Interviewer: How does a nanobody grip a mostly helical surface where greasy leucines lie among charged and polar side chains? It has to cover the nonpolar parts without stranding polar groups away from water. That is the problem posed by this site on the late competence development ComFB family protein from Clostridium.

The target sequence is: MSREFLNYSEVIVKNLLDKLLLSYSDICKCEKCKADMMALSLNYVKPRYVVSEKGQLYTKAQTEINHGEMVVITSSVLRAIEVVSANPRHD

The starting nanobody is: EVQLVESGGGLVQPGGSLTLSCAASGFTVSDHHMAWYRQAPGKKRELVAFIFIDGETNYMDSVKGRFTISRDNAKNSVYLQMNSLRAEDTAVYYCAAVDLKRKALSWGQGTLVTVSS

Predicted starting complex, target first:
């Protein structure tokens, strides 16, 4: 099948996490800690499954996530950073 | 050393306007994501407006079109312009910086906004 589906909230959370981590200098940003931050964030973010064709999103998922939803997602990612950075679980 | 001081709160009638200011010291505001949060009595503190390092902004739905977050790098300050105020906007408003210390956010002491007829 040339069609795939994905949870667009993962894309949004990953992009937000990377942008937010730019202003942190005194916390661990290793891939394990980032994965923990992703997982914790996504458990508090509404899933948004979309279909991808030819590597393009044909739904308006980006335009349907309004500013208010982005604020809620941002708050969830900030909380996840606080929780994970306080007790890192990396080797 | 990091300090955020909010000002500009007060009593205002529904439909009125206020400008909140946040003076920062100990860091450069343009190097950080900045935010305004608010907390109404008996409720959790909630993110109201966010400005990223690159200047992109996000707002909660209930304030979109009414509130504007901005920054003035020369004054090392962040602002929240609040228009068309409603009773539900009554809260203590906090400026926050995404902090490089072991905390996710650094906060000011807050400024009270009361919207009442």

Designer: Numbering runs sequentially along each chain, with no antibody scheme. All the structures and outcomes here are computed predictions, and none has been measured in an experiment.

Interviewer: The first trial is Ala104Leu, in the binder's CDR3. What happens?

Designer: It ranks about the same, so the starting design remains the running best. Neither version can be placed reliably on the target, which leaves no contacts to compare.

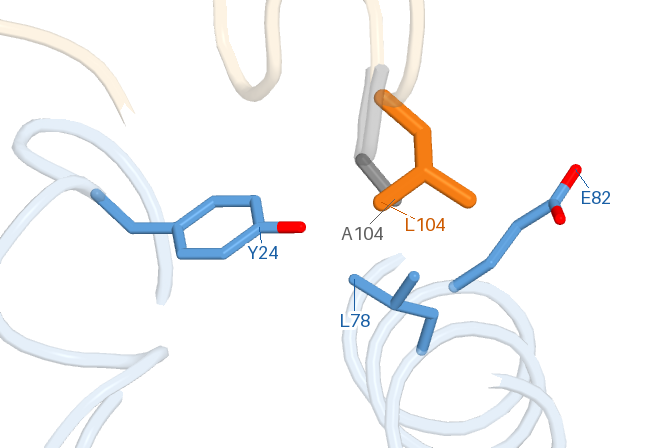
Ala104Leu is shown with target Tyr24, Leu78 and Glu82, with the old side chain gray, the new one orange and target residues blue. The close-ups each come from a single predicted structure, whose polar contacts are dashed; the discussion ignores those that don't recur across predictions.

Interviewer: What about Leu100Gly, in the same loop?

Designer: That is a predicted gain, and it becomes the running best. The binder now has a credible placement, with Gly100 skimming the target from Ser23 to Asp26. Removing the side chain may relieve crowding or let the loop bend more easily.

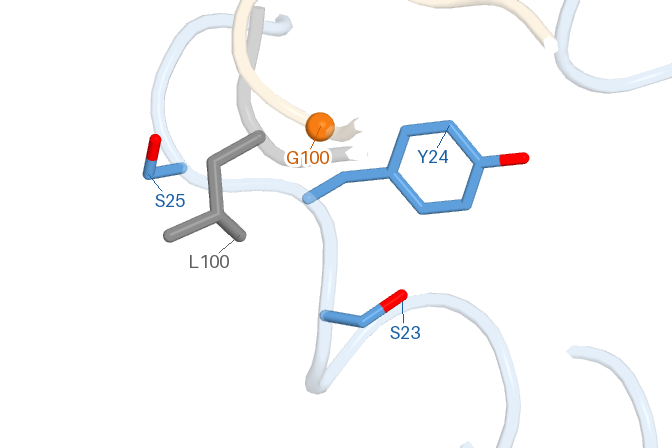
Leu100Gly is shown with target Ser23, Tyr24 and Ser25.

Interviewer: How do Phe50Leu, Glu56Ala and Asn58Thr fare together in CDR2?

Designer: Predicted binding is far weaker. In the running best, Phe50 rests against target Leu20, Thr74 and Leu78, Glu56 forms a salt bridge with target Lys19, and Asn58 meets target Met70. The variant has no dependable placement. Losing both an aromatic ring and a charge pair could explain that, but the blame cannot be divided.

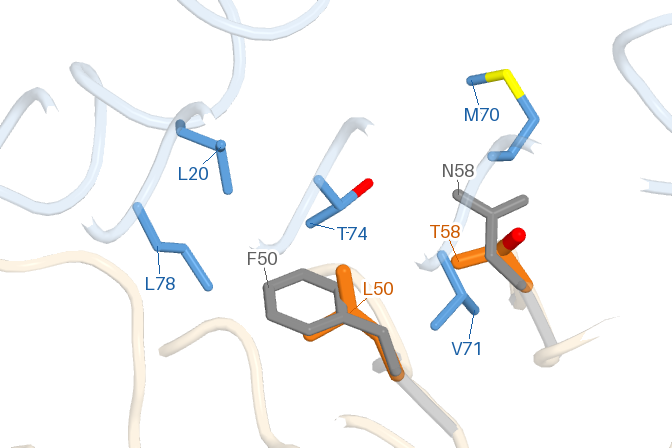
Phe50Leu and Asn58Thr are overlaid on the earlier pose, with target Leu20, Met70, Thr74 and Leu78.

Interviewer: And Phe50Ile alone?

Designer: It ranks lower, and the binding position becomes uncertain. Isoleucine is still hydrophobic, so greasiness alone seems insufficient. The flat phenylalanine ring probably spans target Leu20, Thr74 and Leu78 better than a shorter, branched chain.

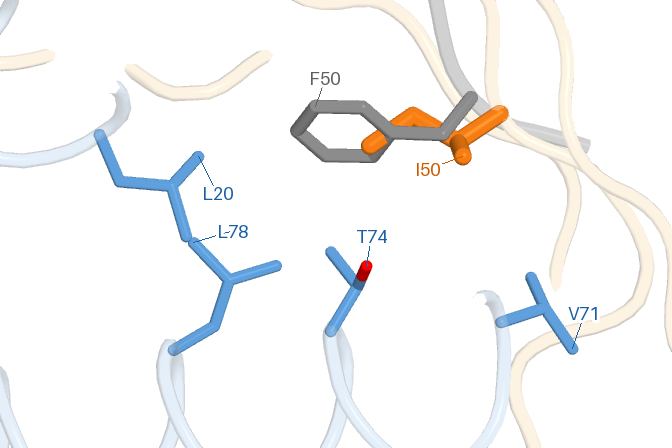
Phe50Ile is shown with target Leu20, Val71, Thr74 and Leu78.

Interviewer: What comes of Phe52Lys and Tyr59Phe in CDR2, combined with Ala104Val?

Designer: A large predicted loss, with no clear docking arrangement. Beforehand, Phe52 lies against target Leu16, Lys19 and Leu20, while Tyr59 only grazes target Val71, and Ala104 brushes target Tyr24 and Glu82. A positive charge beside the target's leucines and lysine looks unfavorable, though this trial does not isolate it.

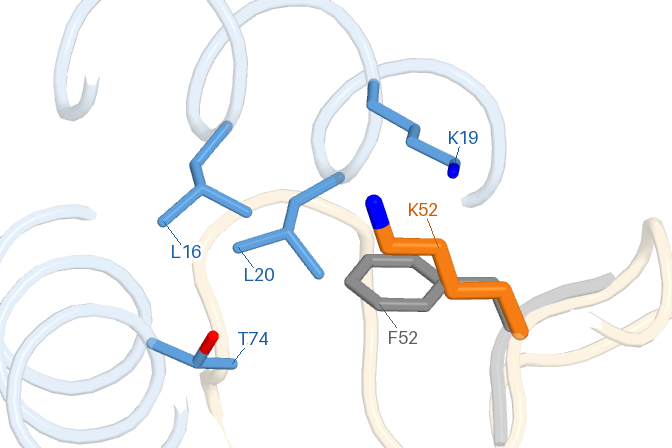
Phe52Lys is overlaid on the earlier pose, with target Leu16, Lys19 and Leu20.

Interviewer: Suppose the only mutation is Phe52Asn.

Designer: The design ranks far lower and loses its defined placement. Asparagine is small and polar, so it presumably cannot cover target Leu16, Leu20 and the hydrocarbon stem of Lys19 as the ring does.

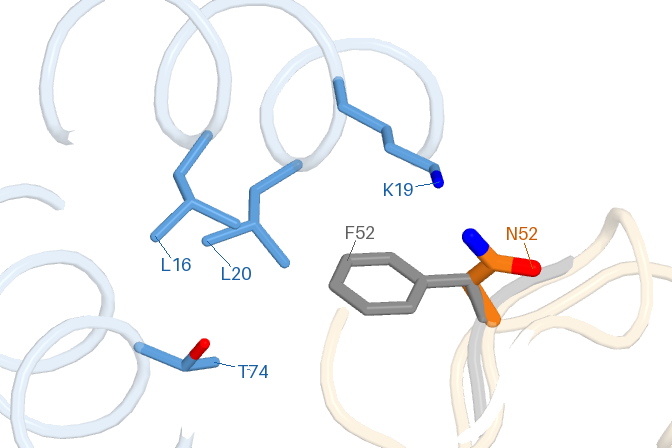
Phe52Asn is overlaid on the earlier pose, with target Leu16, Lys19 and Leu20.

Interviewer: The next trial joins Asn58Ser in CDR2 with Val98Tyr and Gly100Arg in CDR3. How does it do?

Designer: It is predicted to bind far more weakly. Asn58 had been against target Met70, Val98 against target Tyr24, and Gly100 close to that tyrosine's loop; the new contacts cannot be assigned. Two much larger side chains may crowd CDR3, although the serine could also contribute.

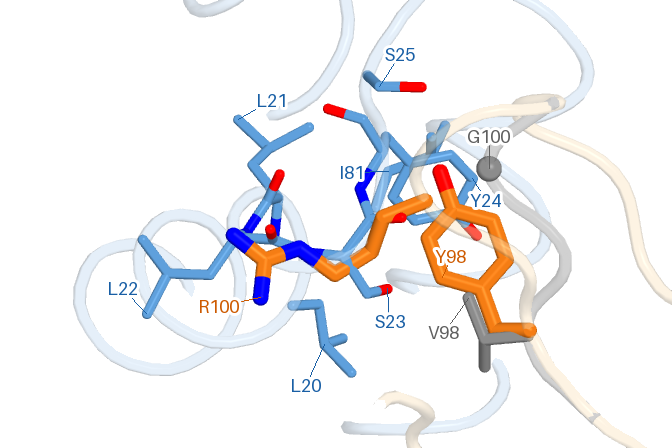
Val98Tyr and Gly100Arg are overlaid on the earlier pose, with target Ser23, Tyr24 and Ser25.

Interviewer: What about His32Tyr in CDR1, together with Tyr59Met and Val98Ala?

Designer: This ranks higher, and all three pass into the running best. His32 had no consistent partner, whereas Tyr32 leans on target Ser23. Met59 lightly contacts target His67 and Gly68 as well as Val71. Ala98 keeps the contact with target Tyr24 and adds a hydrogen bond from its backbone to Ser23.

Elsewhere, the backbone of binder Ala104 gains a hydrogen bond to target Tyr24, while binder Lys103 leaves target Ile27. A smaller residue at 98 may let the CDR3 backbone settle closer, but no single mutation can claim the gain.

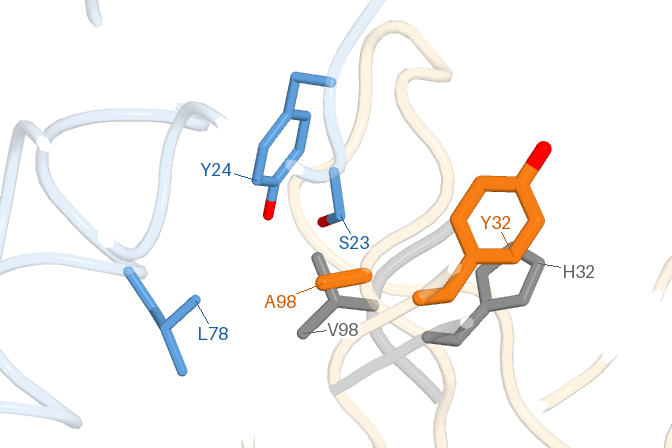
Val98Ala and His32Tyr are shown with target Ser23, Tyr24 and Leu78.

Interviewer: Now take one mutation in each CDR: His33Asn, Asp54Arg and Gly100Asp.

Designer: Predicted binding is much weaker, and the binder cannot be positioned with confidence. In the running best, His33 hydrogen-bonds to the target backbone at Lys19 and Leu20 and nestles against Leu20 and Ser23. Asp54 pairs with target Lys19, so arginine could turn attraction into repulsion. Aspartate at 100 might likewise be unwelcome near target Asp26. Any of the three could matter.

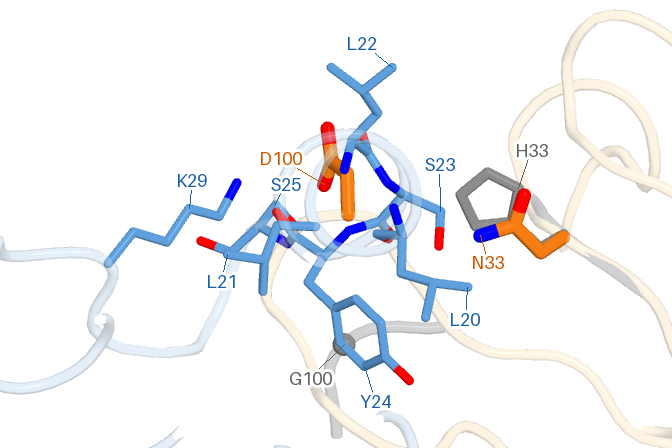
His33Asn and Gly100Asp are overlaid on the earlier pose, with target Leu20, Ser23, Tyr24 and Ser25.

Interviewer: What does Asp99Met do in CDR3?

Designer: It is predicted to bind far more tightly and becomes the running best. Its own contacts do not explain why, since both side chains only brush target Ser23 and Tyr24. The changes lie elsewhere: binder His33 gains a backbone hydrogen bond to Ser23, binder Lys101 comes against target Asp26, and binder Tyr32 loses its contact with Ser23. Removing a negative charge may reshape the loop or lower the cost of shedding water.

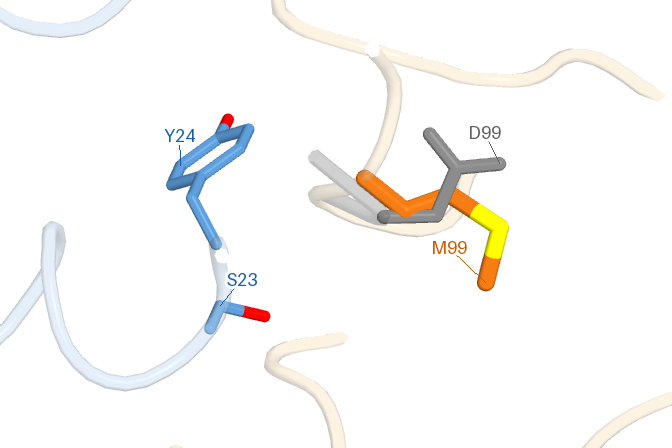
Asp99Met is shown with target Ser23 and Tyr24.

Interviewer: Met59Tyr restores an original CDR2 residue. What follows?

Designer: Predicted binding is essentially unchanged, and Met59 stays. Either residue makes a backbone-to-backbone hydrogen bond with target Gly68, which may be why the side chain matters little. A new hydrogen bond from the backbone of binder Thr57 to target His67 brings no evident benefit.

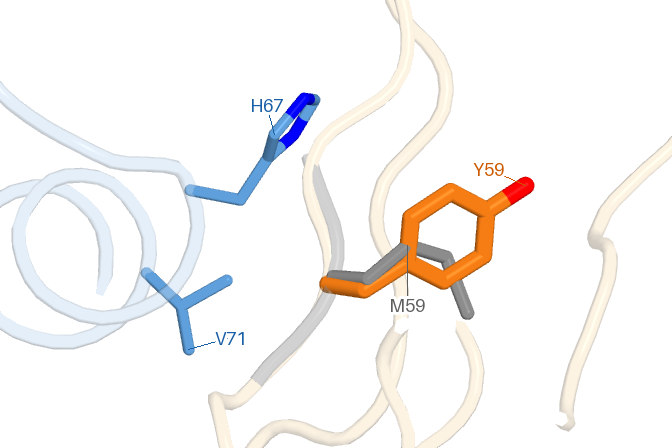
Met59Tyr is shown with target His67 and Val71.

Interviewer: And Ala98His, back in CDR3?

Designer: It ranks far lower. Histidine keeps alanine's contacts with target Ser23 and Tyr24, adds a hydrogen bond to Tyr24 and reaches target Leu78. Binder Phe50 also meets Leu78, and binder Asn58 hydrogen-bonds to target Thr74. However, binder Ala104 loses both its backbone bond to Tyr24 and its contact with Leu78. My inference is that the larger residue displaces a more valuable arrangement, so added contacts need not mean a better fit.

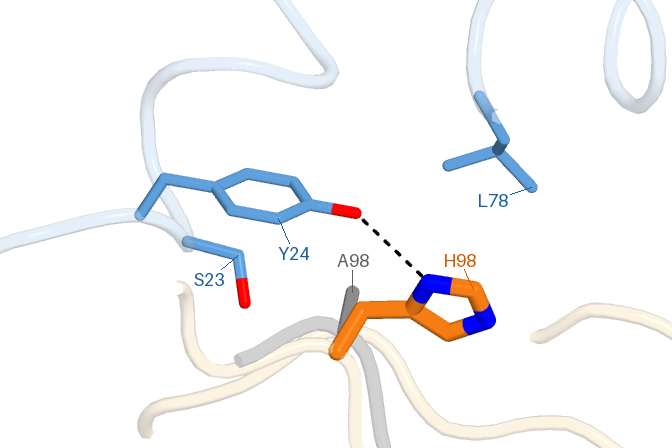
Ala98His is shown with target Ser23, Tyr24 and Leu78.

Interviewer: How about His33Arg, Glu56Gln and Ala104Tyr, across the three loops?

Designer: Together they give a large predicted loss and no trustworthy placement. They alter the histidine that bonds to the target backbone, neutralize a salt-bridge partner of target Lys19, and put a bulky ring where alanine fits against target Leu78 and Glu82. Each is a plausible cause, and this trial cannot separate them.

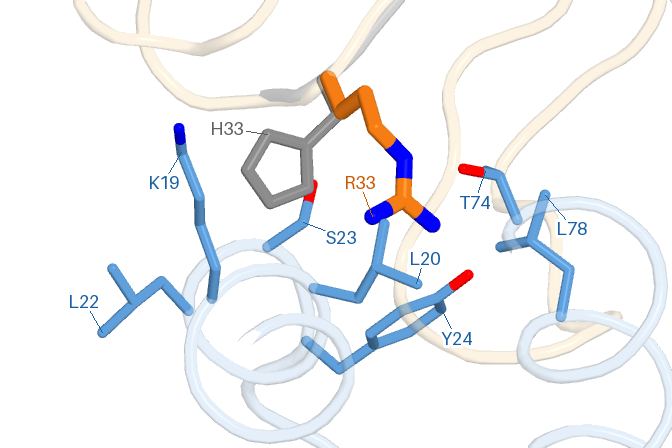
His33Arg is overlaid on the earlier pose, with target Lys19, Leu20 and Ser23.

Interviewer: What is the result of Asn58Tyr in CDR2?

Designer: It ranks about level with the running best, so Asn58 remains. Asparagine only skirts target His67, Met70, Val71 and Thr74, while tyrosine sits more firmly against His67 and Met70. That closer contact earns no predicted advantage, for reasons the contacts do not reveal.

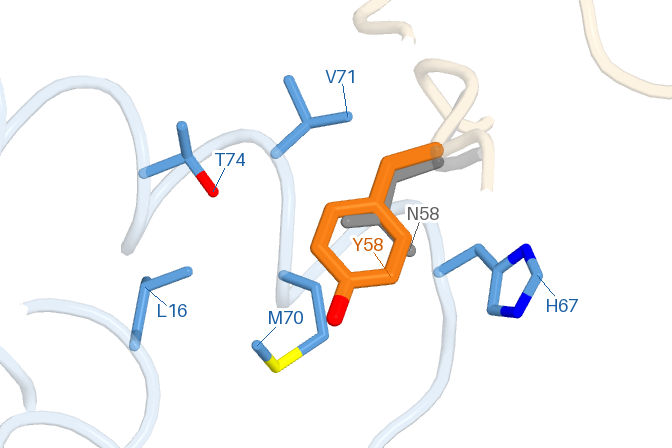
Asn58Tyr is shown with target His67, Met70, Val71 and Thr74.

Interviewer: Staying in CDR2, what about Phe52Met?

Designer: It is predicted to bind more weakly. Methionine still lies against target Lys19 and Leu20 but misses Leu16. Binder Asp54 loses its salt bridge to Lys19, and binder Ile53 leaves target Ser23, although binder Tyr32 regains that serine. A flexible hydrophobic chain seems to replace the ring only in part.

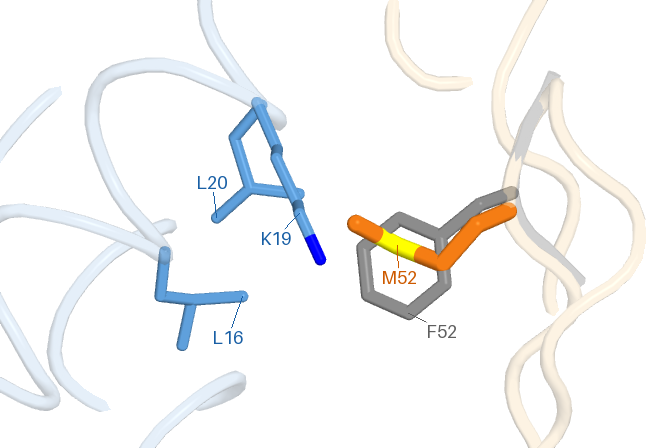
Phe52Met is shown with target Leu16, Lys19 and Leu20.

Interviewer: And Phe52Thr?

Designer: That ranks far below the running best, with its position on the target unresolved. Threonine is short, branched and partly polar, and probably leaves the patch of target Leu16, Lys19 and Leu20 poorly covered.

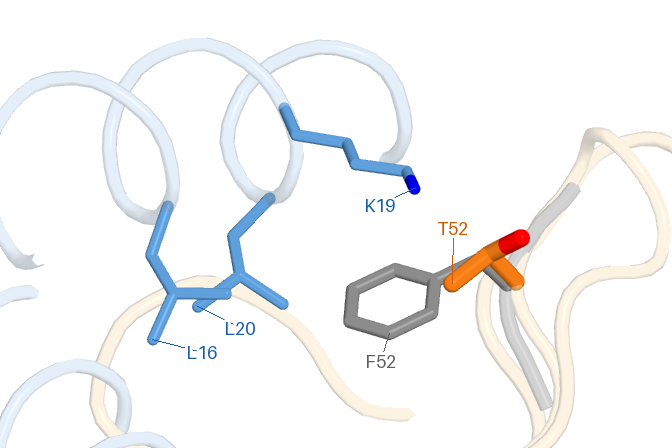
Phe52Thr is overlaid on the earlier pose, with target Leu16, Lys19 and Leu20.

Interviewer: What happens with His33Val in CDR1, plus Lys101Gln and Ala104Asn in CDR3?

Designer: Predicted binding is far weaker, and no reliable complex emerges. Valine's side chain cannot reproduce histidine's hydrogen bonding to the target backbone. Glutamine removes a positive charge beside target Asp26, and asparagine brings a polar group to alanine's place by target Leu78. The loss belongs to the combination, with the individual shares unknown.

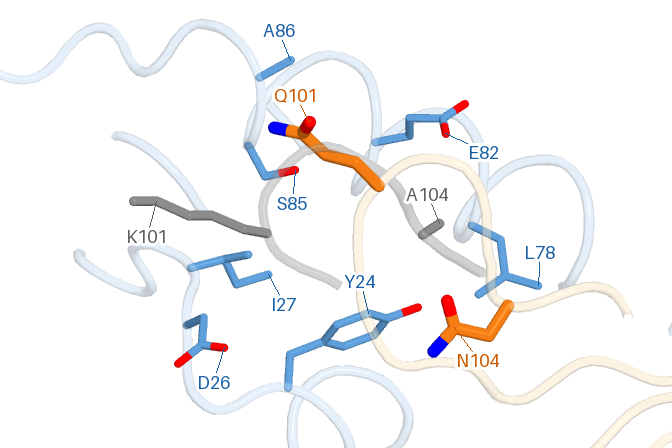
Ala104Asn and Lys101Gln are overlaid on the earlier pose, with target Tyr24, Asp26, Leu78 and Glu82.

Interviewer: How does Phe52Leu compare with the running best?

Designer: It is a predicted loss. Leucine makes only glancing contact with target Lys19 and Leu20 and none with Leu16. Binder Phe50 trades target Leu20 for Val71, and binder Asp54 loses its salt bridge. New contacts from binder Tyr32 to target Ser23 and binder Asn58 to target His67 do not compensate. As with methionine, this suggests that the ring also helps position its neighbors.

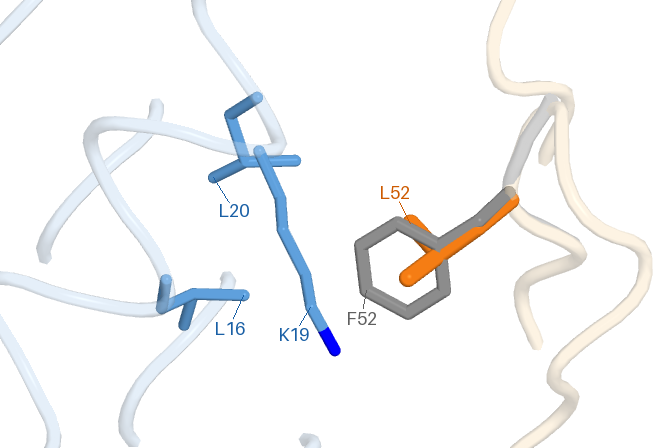
Phe52Leu is shown with target Leu16, Lys19 and Leu20.

Interviewer: What about Phe52Glu?

Designer: The design is predicted to bind far more weakly and has no settled placement. Glutamate could in principle pair with target Lys19, but binder Asp54 and Glu56 already do so. A carboxylate is probably a poor replacement for the ring over target Leu16 and Leu20.

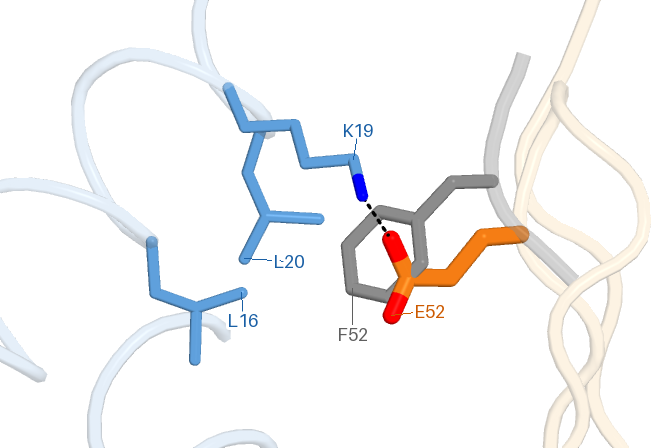
Phe52Glu is overlaid on the earlier pose, with target Leu16, Lys19 and Leu20.

Interviewer: Which design is best overall?

Designer: The one carrying His32Tyr, Tyr59Met, Val98Ala, Asp99Met and Leu100Gly. It ranks far higher than the start, and its interface is predicted with confidence.

Its sequence is: EVQLVESGGGLVQPGGSLTLSCAASGFTVSDYHMAWYRQAPGKKRELVAFIFIDGETNMMDSVKGRFTISRDNAKNSVYLQMNSLRAEDTAVYYCAAAMGKRKALSWGQGTLVTVSS

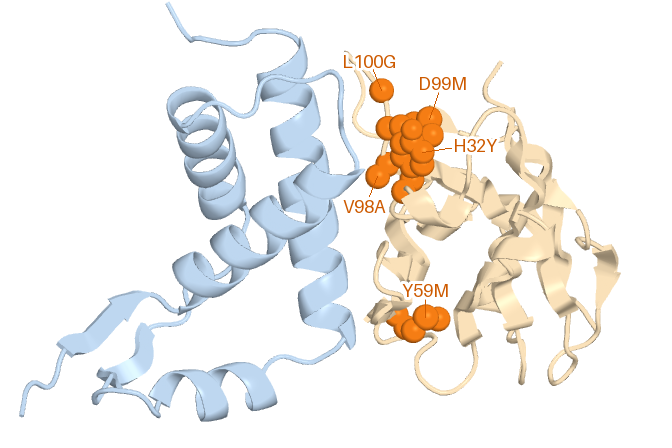
The whole final complex is shown with the target pale blue, the binder pale orange and the side chains that differ from the start as orange spheres.

Interviewer: So what does this target want from a binder?

Designer: The predictions favor aromatic cover for its leucines, with binder Phe52 over target Leu16, Lys19 and Leu20, and binder Phe50 against Leu20 and Thr74. Around that core, binder Asp54 and Glu56 pair with Lys19, and binder His33 hydrogen-bonds to the target backbone. Those three look worth keeping, although they are only mutated in combinations. Binder Ile53 adds contact with target Leu22 and Ser23, and framework residues Leu47, Asp61 and Lys64 meet the target between His67 and Thr74.

In CDR3, the predictions favor alanine at 98, glycine at 100 and methionine over aspartate at 99. That loop offers backbone hydrogen bonds from Ala98 and Ala104 to target Ser23 and Tyr24, and sets Lys101 against target Asp26. Binder positions 58 and 59 are more forgiving, each accepting tyrosine with little predicted change.

The predictions disfavor aliphatic replacements for either phenylalanine, polar or charged residues at 52 even more, and bulk at 98, even when it adds contacts.